Designing a nanobody against a Domibacillus DUF4362 protein

The surface this nanobody covers is mostly β-strand, mixing acidic and hydrophobic side chains, with a few loop residues alongside. It belongs to a DUF4362 domain-containing protein from Domibacillus.

Target sequence: MNRGMVNVLCSLFFIAGCSNDNNVQSHNNNVGEVVNKHNDIQNLEALDTFIKRAKIKKEDTVNYIEYGIEGQRGVTTLTSKEDNIHVSSSVDKKFIEEYSCKDIAIDIENGSDNYVLKQCTGDFEGTRDIPLLTVSK

Starting nanobody: EVQLVESGGGVVQPGGSLRLSCVASRIITNLNFVAWYRQTPGNQRDWLATIFRGGRTKYADSVKGRFTVSRDNAKNTVYLQMNSLRPEDTALYYCRDGFLDYWGQGTLVTVSS

In silico complex, binder last:
């Protein structure tokens, strides 16, 4: 849905350069990014904002970026639309899996906040909950 | 911190089966990206299989069709089902969360003819 100038919206995490009016190809605004770099979690508020907007059925998208110990770059994209959260994951730009969930919640255990996707269905039998991120306090 | 503990190793005959477990030592449901490795003396650890958060799996060619990785998120446990075992599968087996810089003690599998 980006139909206008996006020069101010350039981000270090998406594109090194900025788009201009003459050649803008963008349907995304500032998609929040949560970055988990070996348990150093940056911009967690973007995920909290996504959860709040999903609860009131607002469309939103957030990227959860995590790095494997062997240098893998995992990207999990959560898209809230209608009554559903679509989840798509890739590692090093290769598609891994996708599924759809009814909700995302924070379960608090032992001083940790556990972000859990609820009532997910996909290429697996039945419905399951899928942990996304654990934040120690 | 989350620690992963391997268990289920033992001695089996060629053609036998074993099921290894990888259990989080704390009540934390964060088994996001788990891989199994094995190691023989004097050699580097070899990657065997990976299971991702949603349950998608990948396997090394050497074990494809014989080994199956699965997860039970409610128990914070990842399993490695090993079938049609061969003497060459004799090794110390490790699980590792892809985001923790931690190697446990492993669990020994001996396949003796």
């Amino acid at each position: 849905m980006n139909r206008g100038m996006v020069n101010v919206l350039c981000s270090l995490f998406f594109i090194a350069g900025c788009s201009n009016d003459n050649n803008v190809q963008s349907h995304n605004n500032n998609v929040g990014e949560v970055v988990n770099k070996h348990n150093d979690i940056q911009n967690l508020e973007a995920l909290d904002t996504f959860i709040k907007r999903a609860k009131i059925k607002k469309e939103d998208t957030v990227n959860y970026i995590e790095y494997g110990i062997e240098g893998q770059r995992g990207v999990t994209t959560l898209t809230s639309k209608e009554d559903n959260i679509h989840v798509s994951s890739s590692v090093d730009k290769k598609f891994i899996e996708e599924y759809s969930c009814k909700d995302i919640a924070i379960d608090i255990e032992n001083g940790s906040d556990n972000y859990v996707l609820k009532q997910c269905t996909g290429d697996f039998e039945g419905t399951r909950d899928i942990p996304l991120l654990t934040v120690s306090k | 911190e989350v620690q992963l503990v391997e268990s289920g190793g033992g001695v089996v005959q060629p053609g036998g089966s074993l099921r290894l477990s990888c259990v989080a030592s704390r009540i934390i449901t964060n088994l996001n990206f788990v891989a199994w490795y094995r190691q023989t003396p004097g050699n580097q650890r070899d990657w065997l299989a990976t299971i991702f958060r949603g349950g998608r799996t990948k396997y090394a060619d050497s074990v494809k069709g014989r080994f199956t990785v699965s997860r039970d998120n409610a128990k914070n446990t990842v399993y490695l089902q090993m079938n049609s075992l061969r003497p060459e599968d004799t090794a110390l087996y490790y699980c590792r969360d892809g985001f923790l810089d931690y190697w446990g003690q492993g669990t020994l599998v001996t396949v003796s003819s």

However believable they look, all structures and binding effects here are computed, not measured. Residues are numbered sequentially along each chain, not by an antibody scheme.

At the start, the binder's CDR2 loop hydrogen-bonds to target Ile96 and Glu97, and its Arg53 forms a salt bridge with target Glu66. CDR1 touches target Pro131, and CDR3 covers target Glu66 to Ile69. Each mutant is made from the template, meaning the best design so far.

1. Q: What do R53M in CDR2 and G98A in CDR3 do? A: The mutant ranks far worse, with no reliable placement on the target. Methionine cannot keep Arg53's salt bridge to target Glu66, and alanine may disturb Gly98's backbone hydrogen bond to target Ile69. Either could be responsible.

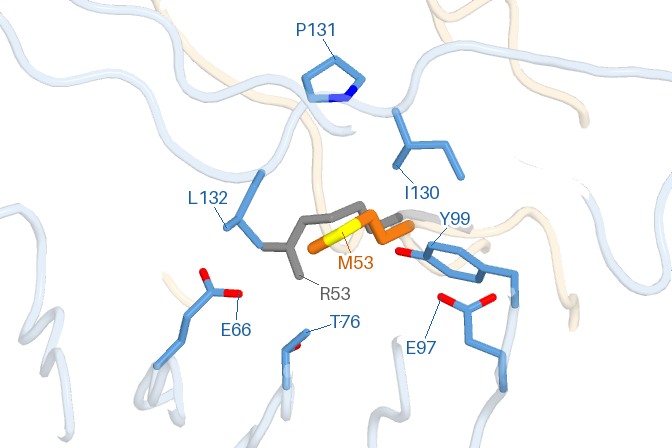
R53M near target Glu66, Ile130 and Leu132, with the old side chain gray, the new one orange and target residues blue. Here and below, any dashes link polar atoms that lie close in one sampled model; the description keeps to bonds found in a majority of the models.

2. Q: How do G54H and K58M in CDR2 fare with F99Y in CDR3? A: They come out far behind in the prediction, and the complex is uncertain. In the template, Gly54's backbone bonds to target Glu97, Lys58 grazes target Ile96, and Phe99 lies on target Glu66 to Gly68. Extra bulk at 54 or 99 may not fit.

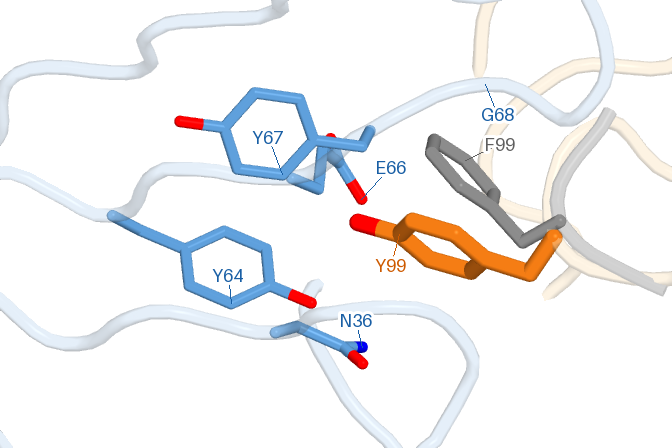
F99Y beside target Glu66, Tyr67 and Gly68.

3. Q: What about L100Y alone, in CDR3? A: The predicted effect is strongly positive, and this mutant becomes the template. Leu100 only brushes target Ile69, whereas Tyr100 hydrogen-bonds to target Glu66, a carboxylate well suited to a hydroxyl partner. Binder Phe99 also gains a backbone hydrogen bond with target Ile69, suggesting a better-seated loop.

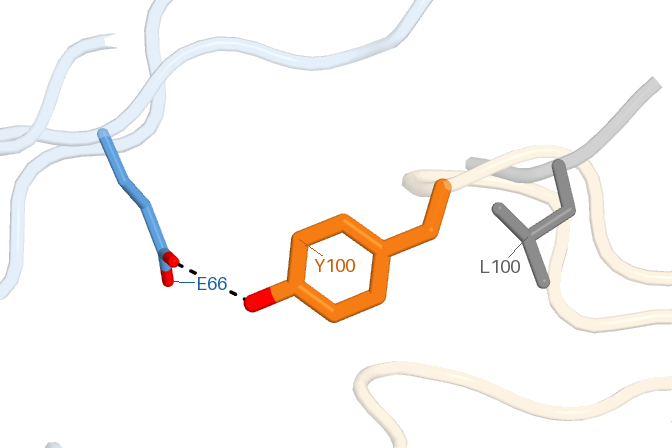
L100Y beside target Glu66.

4. Q: What follows from F52V in CDR2 plus D101S in CDR3? A: The pair is expected to hurt greatly. Valine keeps phenylalanine's contacts with target Ile96 and Glu97, but serine nearly loses aspartate's contact with target Ile69. Binder Arg56 also loses its backbone bond to target Glu97. The smaller side chains may fill the interface less well, despite new contacts elsewhere in CDR3.

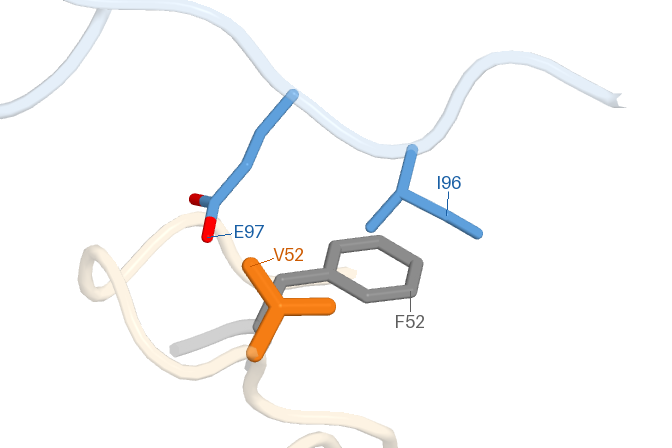
F52V beside target Ile96 and Glu97.

5. Q: How does R56I in CDR2 rank? A: Far worse. Isoleucine still rests against target Glu97, but arginine's hydrogen bonds with target Ile96 and Glu97 disappear and the binder shifts. Those bonds probably hold CDR2 in place, and a new salt bridge from binder Arg96 to target Glu70 does not compensate.

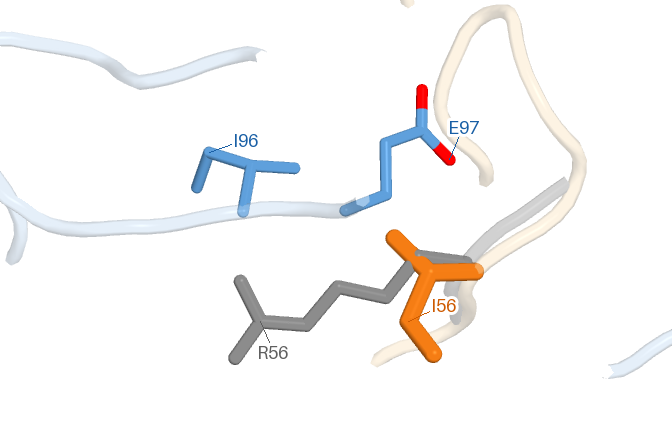
R56I beside target Ile96 and Glu97.

6. Q: What if G55D in CDR2 joins F99I and D101I in CDR3? A: The predicted effect is strongly negative, and no dependable complex emerges. In the template, Gly55's backbone bonds to target Glu97, Phe99 spans a patch including target Tyr67 and Val91, and Asp101 meets target Ile69. Charge repulsion near target Glu97 or loss of the ring could explain it.

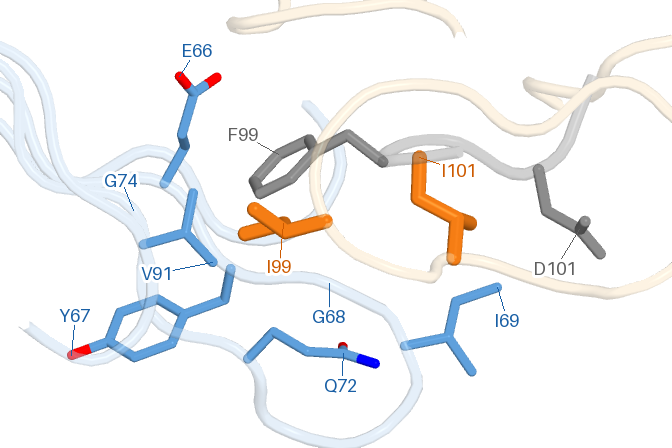
F99I and D101I near target Tyr67, Ile69 and Val91.

7. Q: Where do N32Y in CDR1 and G55L in CDR2 leave the design? A: It comes out ahead in the prediction, and both are carried forward. Asn32 hardly reaches target Glu66, while Tyr32 leans on target Val91. Leu55 trades glycine's backbone bond to target Glu97 for contact with target Phe124, Arg128 and Ile130, plausibly burying nonpolar surface.

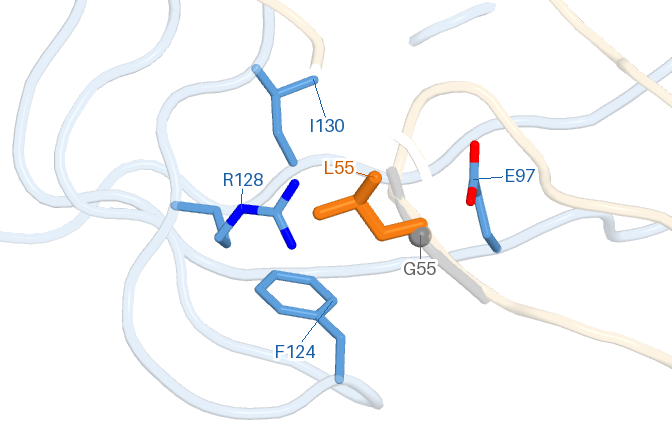
G55L among target Glu97, Phe124, Arg128 and Ile130.

8. Q: What happens with Y32R in CDR1 and F99H in CDR3? A: The mutant ranks far worse and cannot be placed reliably. The template's Tyr32 and Phe99 both touch target Val91, whose hydrocarbon side chain probably suits them better than charged or more polar replacements.

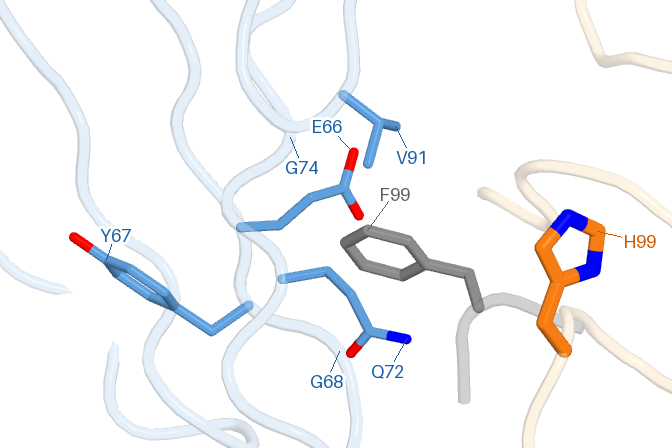
F99H near target Tyr67, Gly74 and Val91.

9. Q: How does CDR1 respond to I27A, T29S and N30H? A: Together they are expected to help, giving a new template. Thr29 only skims target Thr134, but Ser29 hydrogen-bonds to its side chain and backbone and nestles against target Pro131 to Leu133. Positions 27 and 30 make at most faint contact, before or after. Losing threonine's methyl may let the hydroxyl approach, though that substitution is not isolated.

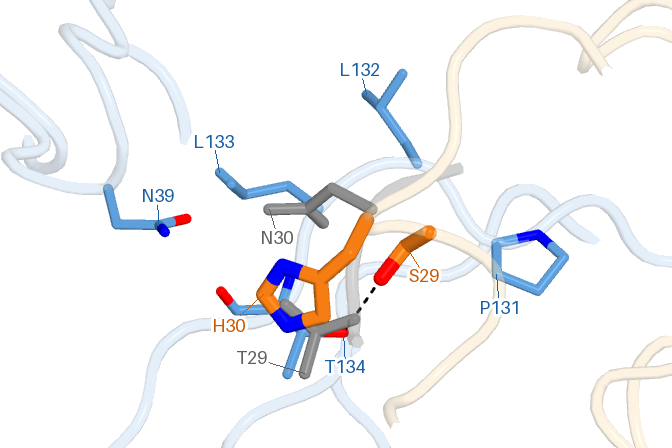
T29S and N30H near target Asn39 and Pro131 to Thr134.

10. Q: What does L55G, restoring glycine in CDR2, do? A: It comes out far behind in the prediction. The backbone bond to target Glu97 returns, but this position's contacts with target Phe124, Arg128 and Ile130 vanish. This single substitution shows that Leu55 matters in the model, probably by covering that patch.

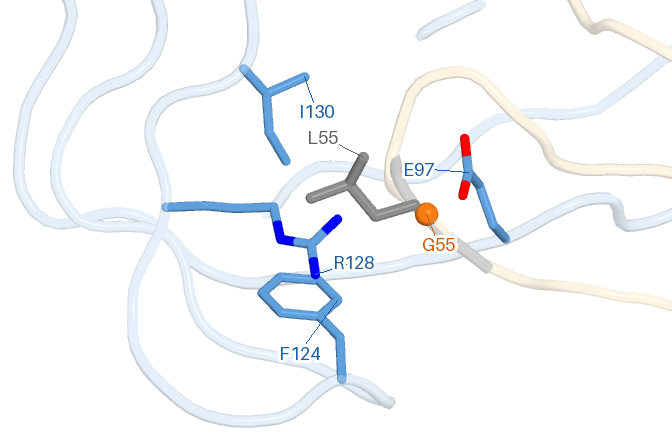
L55G among target Glu97, Phe124, Arg128 and Ile130.

11. Q: And Y32L in CDR1 with R53T and G54A in CDR2? A: The predicted effect is large and negative, leaving the binder's position unresolved. Tyr32's ring no longer meets target Glu66 and Val91, threonine cannot replace Arg53's charge beside target Glu66, and alanine may strain Gly54's backbone bond to target Glu97. Their contributions cannot be separated.

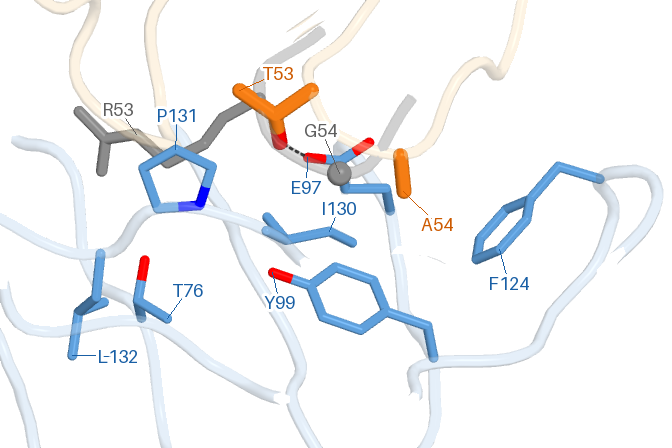
R53T and G54A near target Glu97, Ile130 and Leu132.

12. Q: How does H30G in CDR1 combine with L55G in CDR2? A: The pair ranks far worse. His30's light touch on target Asn39 and Thr134 goes, and position 55 again swaps the patch around target Phe124 for a backbone bond to target Glu97. Mutant 10 suggests that losing leucine is explanation enough.

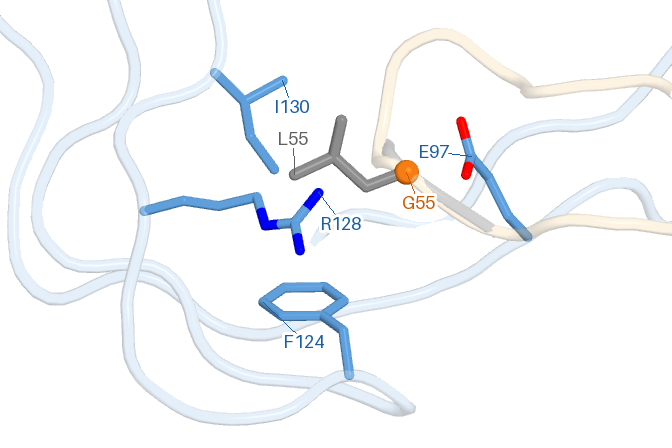
L55G near target Glu97, Phe124, Arg128 and Ile130.

13. Q: What comes of A27V, G54N and F99K, one in each CDR? A: They are expected to hurt badly, and no trustworthy arrangement is found. Ala27 only grazes target Asn114 and Thr134. Likelier causes are crowding where Gly54 bonds to target Glu97, or a charge replacing Phe99's ring near target Val91.

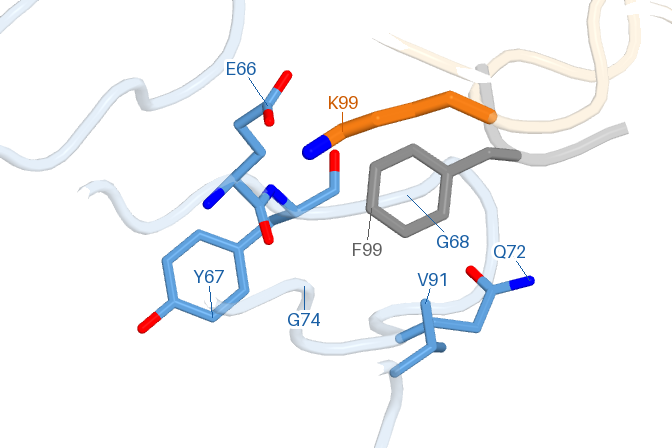
F99K near target Tyr67, Gly74 and Val91.

14. Q: Where do H30Q in CDR1 and Y100V in CDR3 land? A: Far behind in the prediction, without a settled complex. His30 scarcely meets target Asn39 and Thr134, so suspicion falls on valine, which lacks Tyr100's reach and its hydroxyl for bonding to target Glu66.

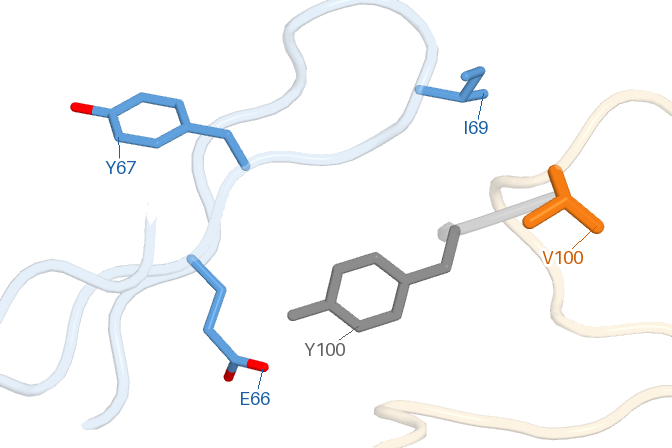
Y100V near target Glu66, Tyr67 and Ile69.

15. Q: What is the effect of F99M and Y100L, neighbours in CDR3? A: The predicted effect is strongly negative, and the binder's placement is doubtful. Both replacements are hydrophobic, but they offer neither Phe99's flat face against target Gly68 and Gly74 nor Tyr100's bond to target Glu66. Hydrophobicity alone seems insufficient.

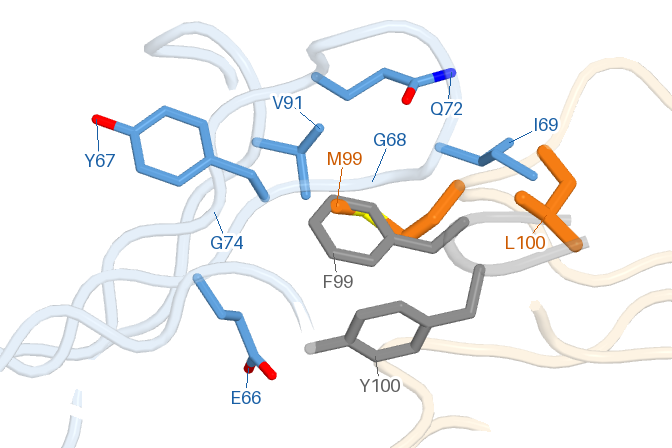
F99M and Y100L near target Glu66, Gly68, Ile69 and Val91.

16. Q: How do F52H and R56F in CDR2 fare with F99M in CDR3? A: The mutant ranks far worse, with no credible complex to inspect. The template's Phe52 and Arg56 engage target Ile96 and Glu97, while Phe99 covers the patch around target Gly68, so both loops may lose their footing.

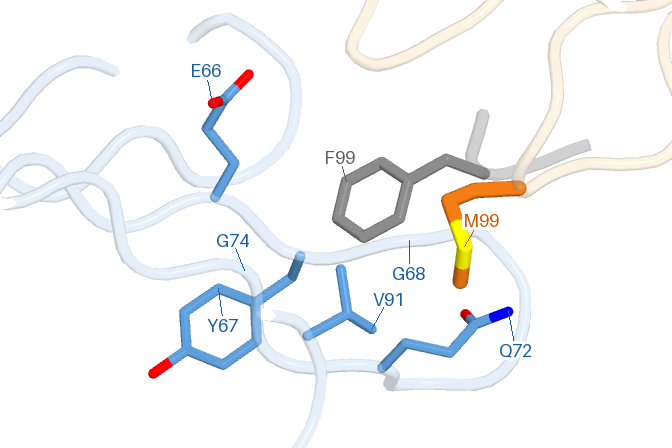
F99M near target Tyr67, Gly68 and Val91.

The best design is mutant 9, which carries I27A, T29S, N30H, N32Y, G55L and L100Y. It ranks far better than the start, and its interface is predicted with confidence.

Final nanobody: EVQLVESGGGVVQPGGSLRLSCVASRAISHLYFVAWYRQTPGNQRDWLATIFRGLRTKYADSVKGRFTVSRDNAKNTVYLQMNSLRPEDTALYYCRDGFYDYWGQGTLVTVSS

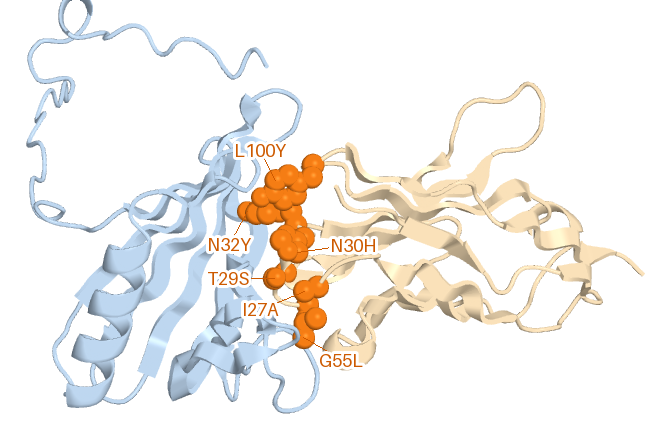
The final complex, with the target pale blue, the binder pale orange and side chains that differ from the start as orange spheres.

The predictions favor a binder that meets target Glu66 with a positive Arg53 and a hydrogen-bonding Tyr100, covers target Phe124 and Ile130 with a hydrophobic Leu55, and bonds to target Ile96 and Glu97 through Arg56. Single substitutions support the choices at 55, 56 and 100.

Evidence for Arg53 and the remaining binder positions comes from combined substitutions. It favors a small, hydroxyl-bearing Ser29 by target Thr134, aromatic Tyr32 and Phe99 around target Val91, Phe52 and a compact Gly54 by target Glu97, and Asp101 against target Ile69. The predictions argue against glycine at 55, isoleucine at 56 and aliphatic residues at 100 and, less directly, against removing the charge at 53, enlarging Gly54 or replacing Phe99.